# A helical minibinder on the sheet and loops of RsfS

The binder covered a stretch of β-sheet on the ribosomal silencing factor RsfS from a Hydrogenedentes bacterium, along with a leucine-rich loop and a helical rim beside it. This surface mixed hydrophobic side chains with acidic ones and exposed backbone.

Target sequence: MNRRWKILRKKTSTVTSVKKTRRSPLTIARAIARIASEKKAKDIKAYNLEGLTLLADSFILCTVTSEPQQKAVFNAVYEGLKTKGIVPLSTEGTFQDNWMVMDYGSVVFHIFKQKARDYYDLDGMWGDAPKIELKLKEDKSKETGDKD

Starting minibinder, 92 residues: DRRDQRTRVKWLLKRLERIMEKVENQQGDLDRTIKQFKGMVDNIFTMLRLDEEGKSELEEIVSGEVDTREDIIDRIREIMEFLRKYLEELEQ

The binder's first helix lay across the sheet, with Trp11 among target residues Leu55, Phe59, Glu92, Val101, Asp103 and Val108. Its second helix ran from the target's Gly51–Leu55 loop to Met125 and Trp126, and the binder's Arg49 reached target Tyr119 and Tyr120. All mutations were in the binder, and all structures and outcomes were computed, with none measured by experiment.

## The sheet and its borders

With Asp1Met, Arg8Ile and Trp11Arg, predicted binding weakened relative to the starting design, the first baseline. Trp11 had spanned the hydrophobic patch and hydrogen-bonded to target Asp103, whereas arginine lay only against Glu92 and Val101. Ile8 kept the contacts with target Trp99 and Tyr120, while Met1 traded a backbone hydrogen bond to Tyr120 for contact with Tyr119. Losing the broad indole ring was the likeliest cause, though the mutations were not separated.

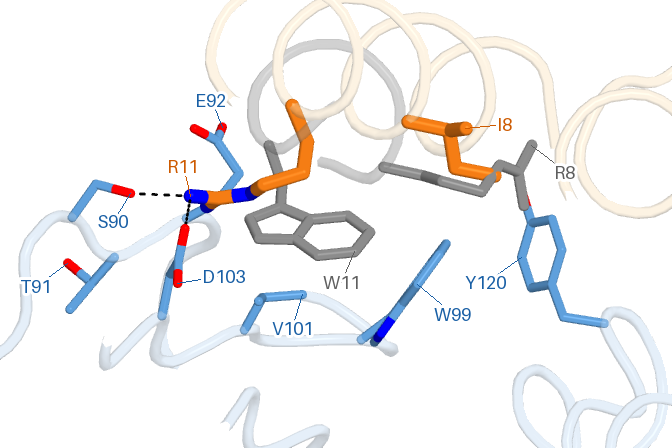
Trp11Arg and Arg8Ile near target Glu92, Trp99, Val101, Asp103 and Tyr120, with old side chains in gray, new ones in orange and target residues in blue. Only one of the repeated predictions is pictured each time, with dashes for its possible hydrogen bonds; the discussion ignores those that don't recur across predictions.

The computed verdict on Arg18Lys with Met47Phe was essentially unchanged binding. Arg18 had rested on target Leu89 and hydrogen-bonded to its backbone, and lysine found no lasting partner. Phe47 extended methionine's contact with target Met125 to Leu55, Phe59 and Leu122. A gain may have offset a loss, or neither may have mattered much. The baseline stayed.

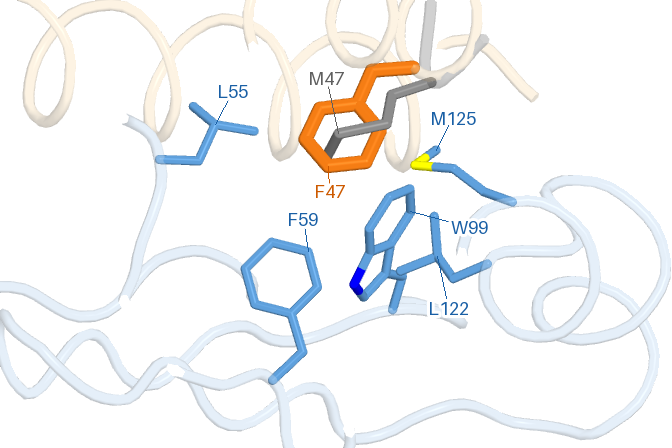
Met47Phe beside target Leu55, Phe59, Leu122 and Met125.

The binder carrying Arg3Lys, Lys14Tyr and Arg18Phe was predicted to underperform the baseline. Tyr14 reached target Leu89 and Ser90, bonding to the Leu89 backbone, but gave up lysine's salt bridge to Glu92. Phe18 still touched Leu89 without arginine's hydrogen bond, and position 3 remained peripheral. The aromatic rings perhaps could not repay the loss of a charge pair on this acidic sheet.

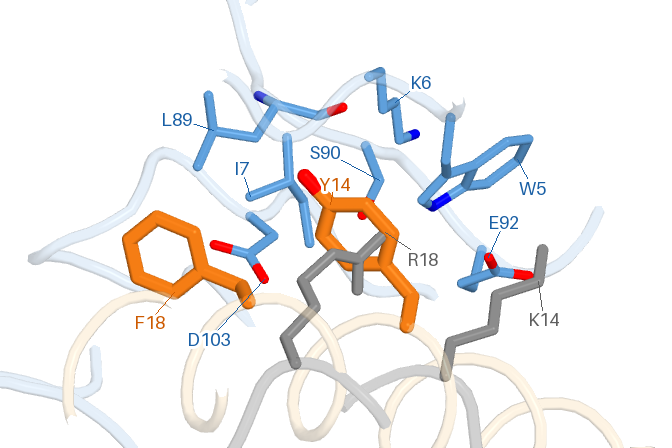
Lys14Tyr and Arg18Phe near target Leu89, Ser90, Glu92 and Asp103.

In the modelled complex, the Leu12Met and Val23Ile variant bound less favorably than the baseline. Leu12 had only grazed target Leu55, and methionine made no regular contact, while either residue at 23 just brushed target Leu54. These marginal contacts did not explain the result.

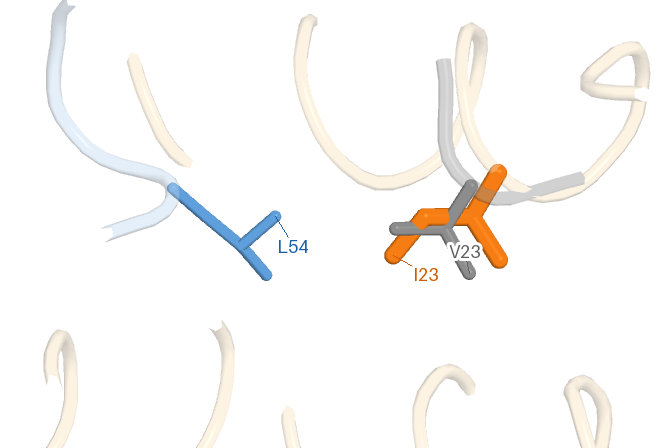
Val23Ile beside target Leu54.

With Thr7Ile and Arg15Lys, predicted binding improved, and this variant became the baseline. Isoleucine kept threonine's contact with target Glu92 and also reached Gly93 and Asp97. Lys15 preserved arginine's salt bridge to target Asp103 and its hydrogen bonds to the backbone of Leu55 and Gly105, while its side chain settled against Asp103 in place of Gly105. A compact ammonium group may have suited that cluster of oxygens, but either mutation could have supplied the gain.

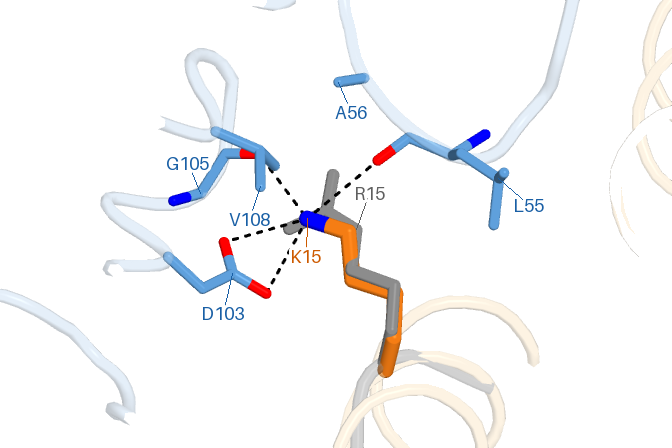
Arg15Lys among target Leu55, Asp103, Gly105 and Val108.

## The surface around Asp97 and Trp99

The verdict on Arg3Gln, Ile7Thr and Arg8Leu was improved binding in the prediction. Gln3 hydrogen-bonded to and lay against target Asp97, where the baseline's arginine had formed a salt bridge. The restored Thr7 touched target Glu92 and Trp99, releasing Gly93 and Asp97. Leu8 kept the Trp99 contact but left Tyr120, which gained a hydrogen bond from the binder's Gln5 and lost one from Asp1. Leucine was a plausible partner for an indole face, although its contribution was not isolated. The new baseline carried Gln3, Leu8 and Lys15.

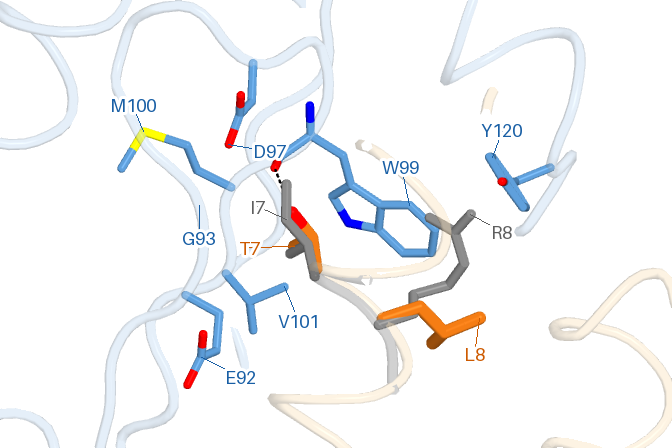
Ile7Thr and Arg8Leu near target Glu92, Asp97, Trp99 and Tyr120.

## The Leu54 loop and the Asp103 site

A binder carrying Gln5Ala and Gln36Lys roughly matched the baseline in predicted binding and was not kept. Ala5 lost glutamine's packing on target Tyr120 but hydrogen-bonded to it through the backbone. In the second helix, Lys36 lay along target Gly51, Thr53 and Leu54 as glutamine had. Its hydrogen bond to Leu54 joined main chain to main chain, which probably made the side chain easy to exchange.

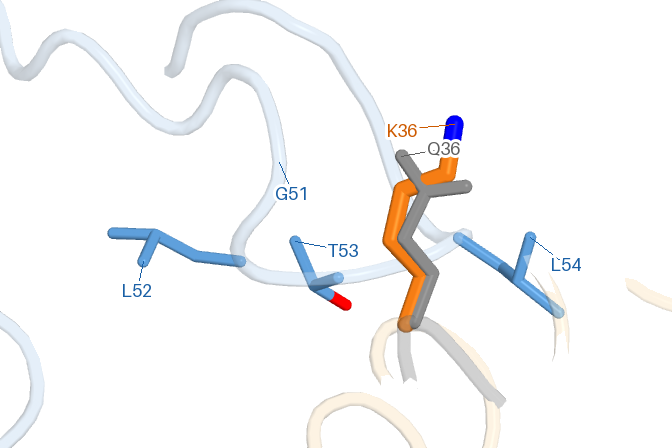
Gln36Lys against target Gly51, Leu52, Thr53 and Leu54.

Modelled on the target, the Lys15Gln and Arg18Val variant bound less favorably than the baseline. Neutral glutamine kept the hydrogen bond to the target's Leu55 backbone but lost both the Gly105 bond and the Asp103 salt bridge. The short Val18 scarcely reached target Leu89, on which arginine had rested. I suspected chiefly the missing charge at 15, though valine could have contributed.

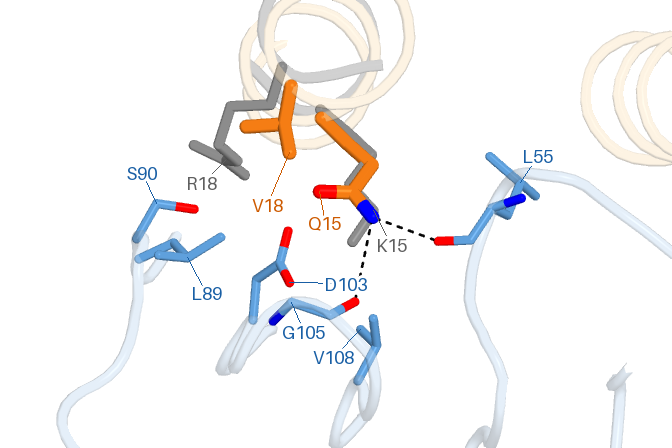
Lys15Gln and Arg18Val near target Leu55, Leu89, Asp103 and Gly105.

With Gln3Arg, Thr7Ile and Gln36Lys, predicted binding held about steady, so the baseline stood. Arg3 only skimmed target Asp97, losing glutamine's hydrogen bond. Ile7 exchanged target Trp99 for Gly93 and Asp97, and Lys36 again reproduced the loop contacts. This variant restored two residues of the previous baseline while keeping Leu8, which pointed indirectly to leucine as a source of the earlier gain.

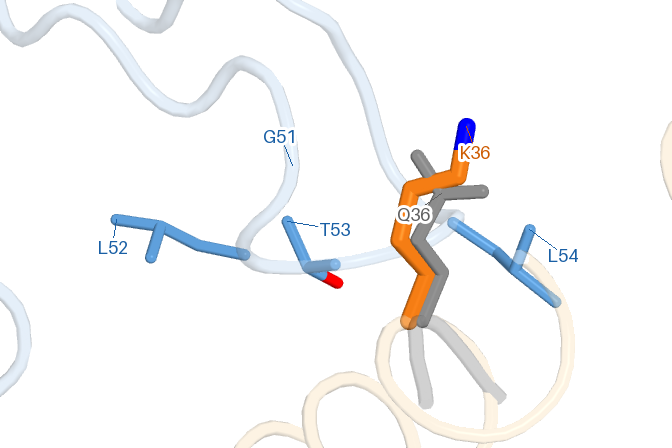
Gln36Lys alongside the target loop from Gly51 to Leu54.

## The tyrosine rim and the second helix

For Asp4Phe, Leu8Val and Lys15Asn, the computed verdict was reduced binding. Phe4 kept aspartate's contact with target Tyr120 but moved from Trp99 to Ala116, while Val8 still touched Trp99. Asn15, like glutamine before it, retained only the bond to the target's Leu55 backbone, and the binder's Trp11 also lost contact with target His110. The result again fitted a need for positive charge beside Asp103, without clearing the other mutations.

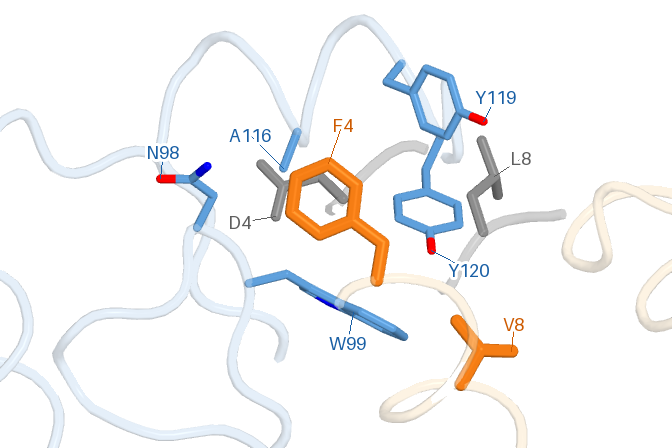
Asp4Phe and Leu8Val near target Trp99, Ala116 and Tyr120.

The binder with Lys10Tyr, Arg18Lys and Met40Ala was expected to bind about as well as the baseline, which was retained. Tyr10 rested on target Glu92 as lysine had, and Lys18 largely withdrew from Leu89. Ala40 lost methionine's contact with target Leu54, but kept Leu55 and added a backbone hydrogen bond to Thr53. That bond may have compensated for the smaller hydrophobic surface.

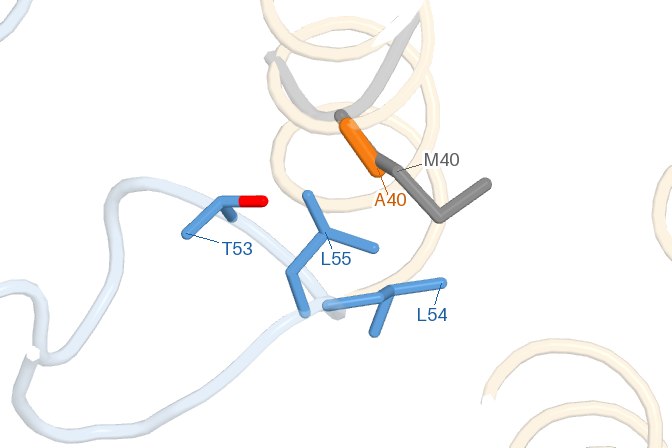
Met40Ala beside target Thr53, Leu54 and Leu55.

In the predicted complex, the Asp4Gly, Phe37Gln and Arg49Thr variant bound about as favorably as the baseline and did not replace it. Gly4 mostly let go of target Trp99 and Tyr120, as Gln37 did of Leu54. Arg49 had lain against target Tyr119 and Tyr120 and bonded to their backbone, whereas threonine made just a hydrogen bond to Tyr119. That so much could go at no clear cost suggested these contacts were secondary.

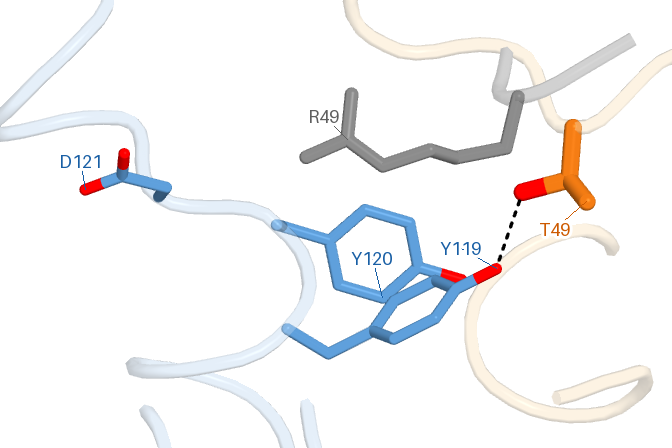
Arg49Thr near target Tyr119, Tyr120 and Asp121.

With Arg32Gln and Gln36Lys, computed binding was little changed, and so was the baseline's standing. Neither residue at 32 engaged the target consistently, and Lys36 preserved glutamine's packing and its main-chain bond to target Leu54. This was the cleanest indication that position 36 accepted either long polar side chain.

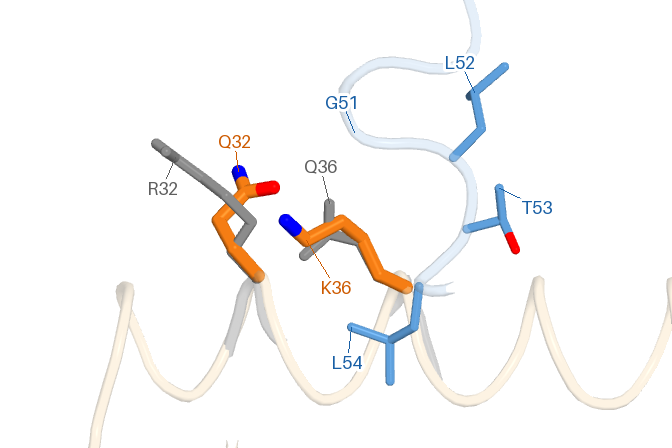
Gln36Lys and Arg32Gln with target Gly51 to Leu54, the old binder superimposed on the new pose.

## The Glu92–Asp97 edge and the Leu54 loop

The predicted verdict on Thr7Arg, Lys15Asn and Lys35Ile was reduced binding. Arg7 left target Glu92 and Trp99 to touch Gly93 and form a salt bridge with Asp97. Position 35 stayed at the fringe of the target loop near Leu52. Asn15 again lost target Asp103 and Gly105, and the Trp11 contact with target His110 disappeared. A charge pair at the edge apparently could not replace the one beside the hydrophobic patch.

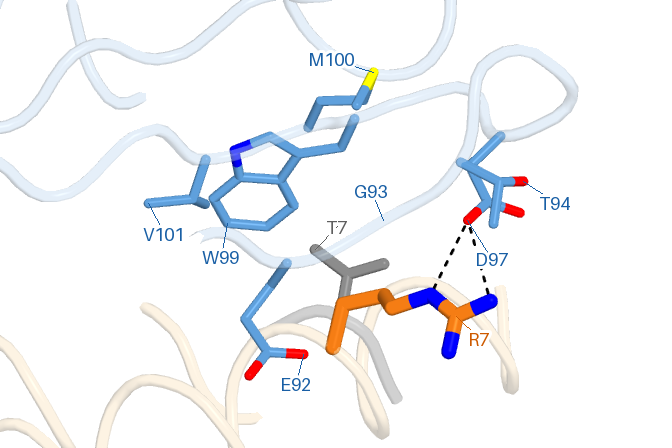
Thr7Arg near target Glu92, Gly93, Asp97 and Trp99.

The binder carrying Gln5Ala and Thr7Ile came out about level with the baseline in predicted binding and was set aside. Ala5 again replaced glutamine's contacts with a backbone bond to target Tyr120. Ile7 added target Gly93 and Asp97 while keeping Glu92 and Trp99, though the binder's Asp4 slipped off Trp99. Isoleucine's wider reach again brought no clear benefit, hinting that Lys15 had driven the first improvement.

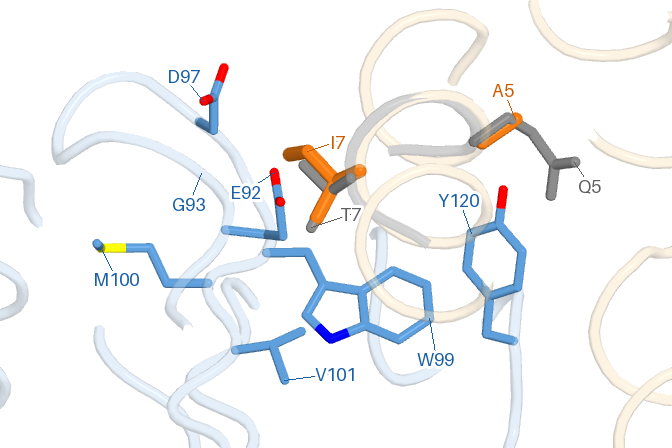
Thr7Ile and Gln5Ala near target Glu92, Asp97, Trp99 and Tyr120.

As modelled, the Gln3Arg and Gln36Lys variant bound about as favorably as the baseline, which remained in place. This time Arg3 formed a salt bridge with target Asp97 in place of glutamine's hydrogen bond, and Lys36 kept the usual loop contacts. Either kind of polar interaction with Asp97 seemed adequate.

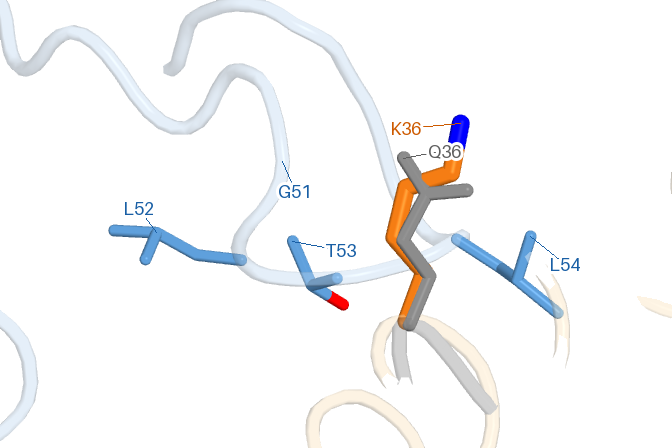
Gln36Lys next to target Gly51, Thr53 and Leu54.

## What the RsfS surface favored

The best design overall carried Arg3Gln, Arg8Leu and Arg15Lys. It was predicted to bind far better than the starting design, with a confidently modelled interface.

Final sequence: DRQDQRTLVKWLLKKLERIMEKVENQQGDLDRTIKQFKGMVDNIFTMLRLDEEGKSELEEIVSGEVDTREDIIDRIREIMEFLRKYLEELEQ

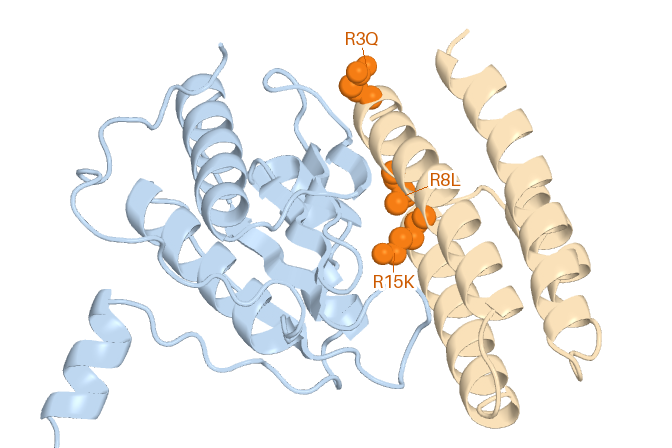
The final complex, with the target in pale blue, the binder in pale orange and the side chains that differed from the start as orange spheres.

The predictions favored a first helix anchored by tryptophan at binder position 11, covering the target's Leu55, Phe59, Val101 and Val108 and hydrogen-bonding to Asp103. Next to it they favored a positive residue at 15, probably lysine, joining target Asp103 to the backbone of Leu55 and Gly105. Leucine at 8 appeared to suit target Trp99, and lysine at 14 to suit Glu92. These assignments were inferences, since every variant combined mutations.

The margins looked more permissive. Binder position 3 took glutamine or arginine, 7 threonine or isoleucine, and 36 glutamine or lysine, with its main-chain bond to target Leu54 intact. Smaller side chains were tolerated at 4, 5, 37, 40 and 49 in the combinations tried.

What the predictions disfavored were variants that replaced Trp11 with arginine, put a neutral amide at 15, set aromatic rings at both 14 and 18, or combined Leu12Met with Val23Ile. Above all, they favored keeping the sheet's hydrophobic patch covered and the neighboring Asp103 and Glu92 paired with positive charges.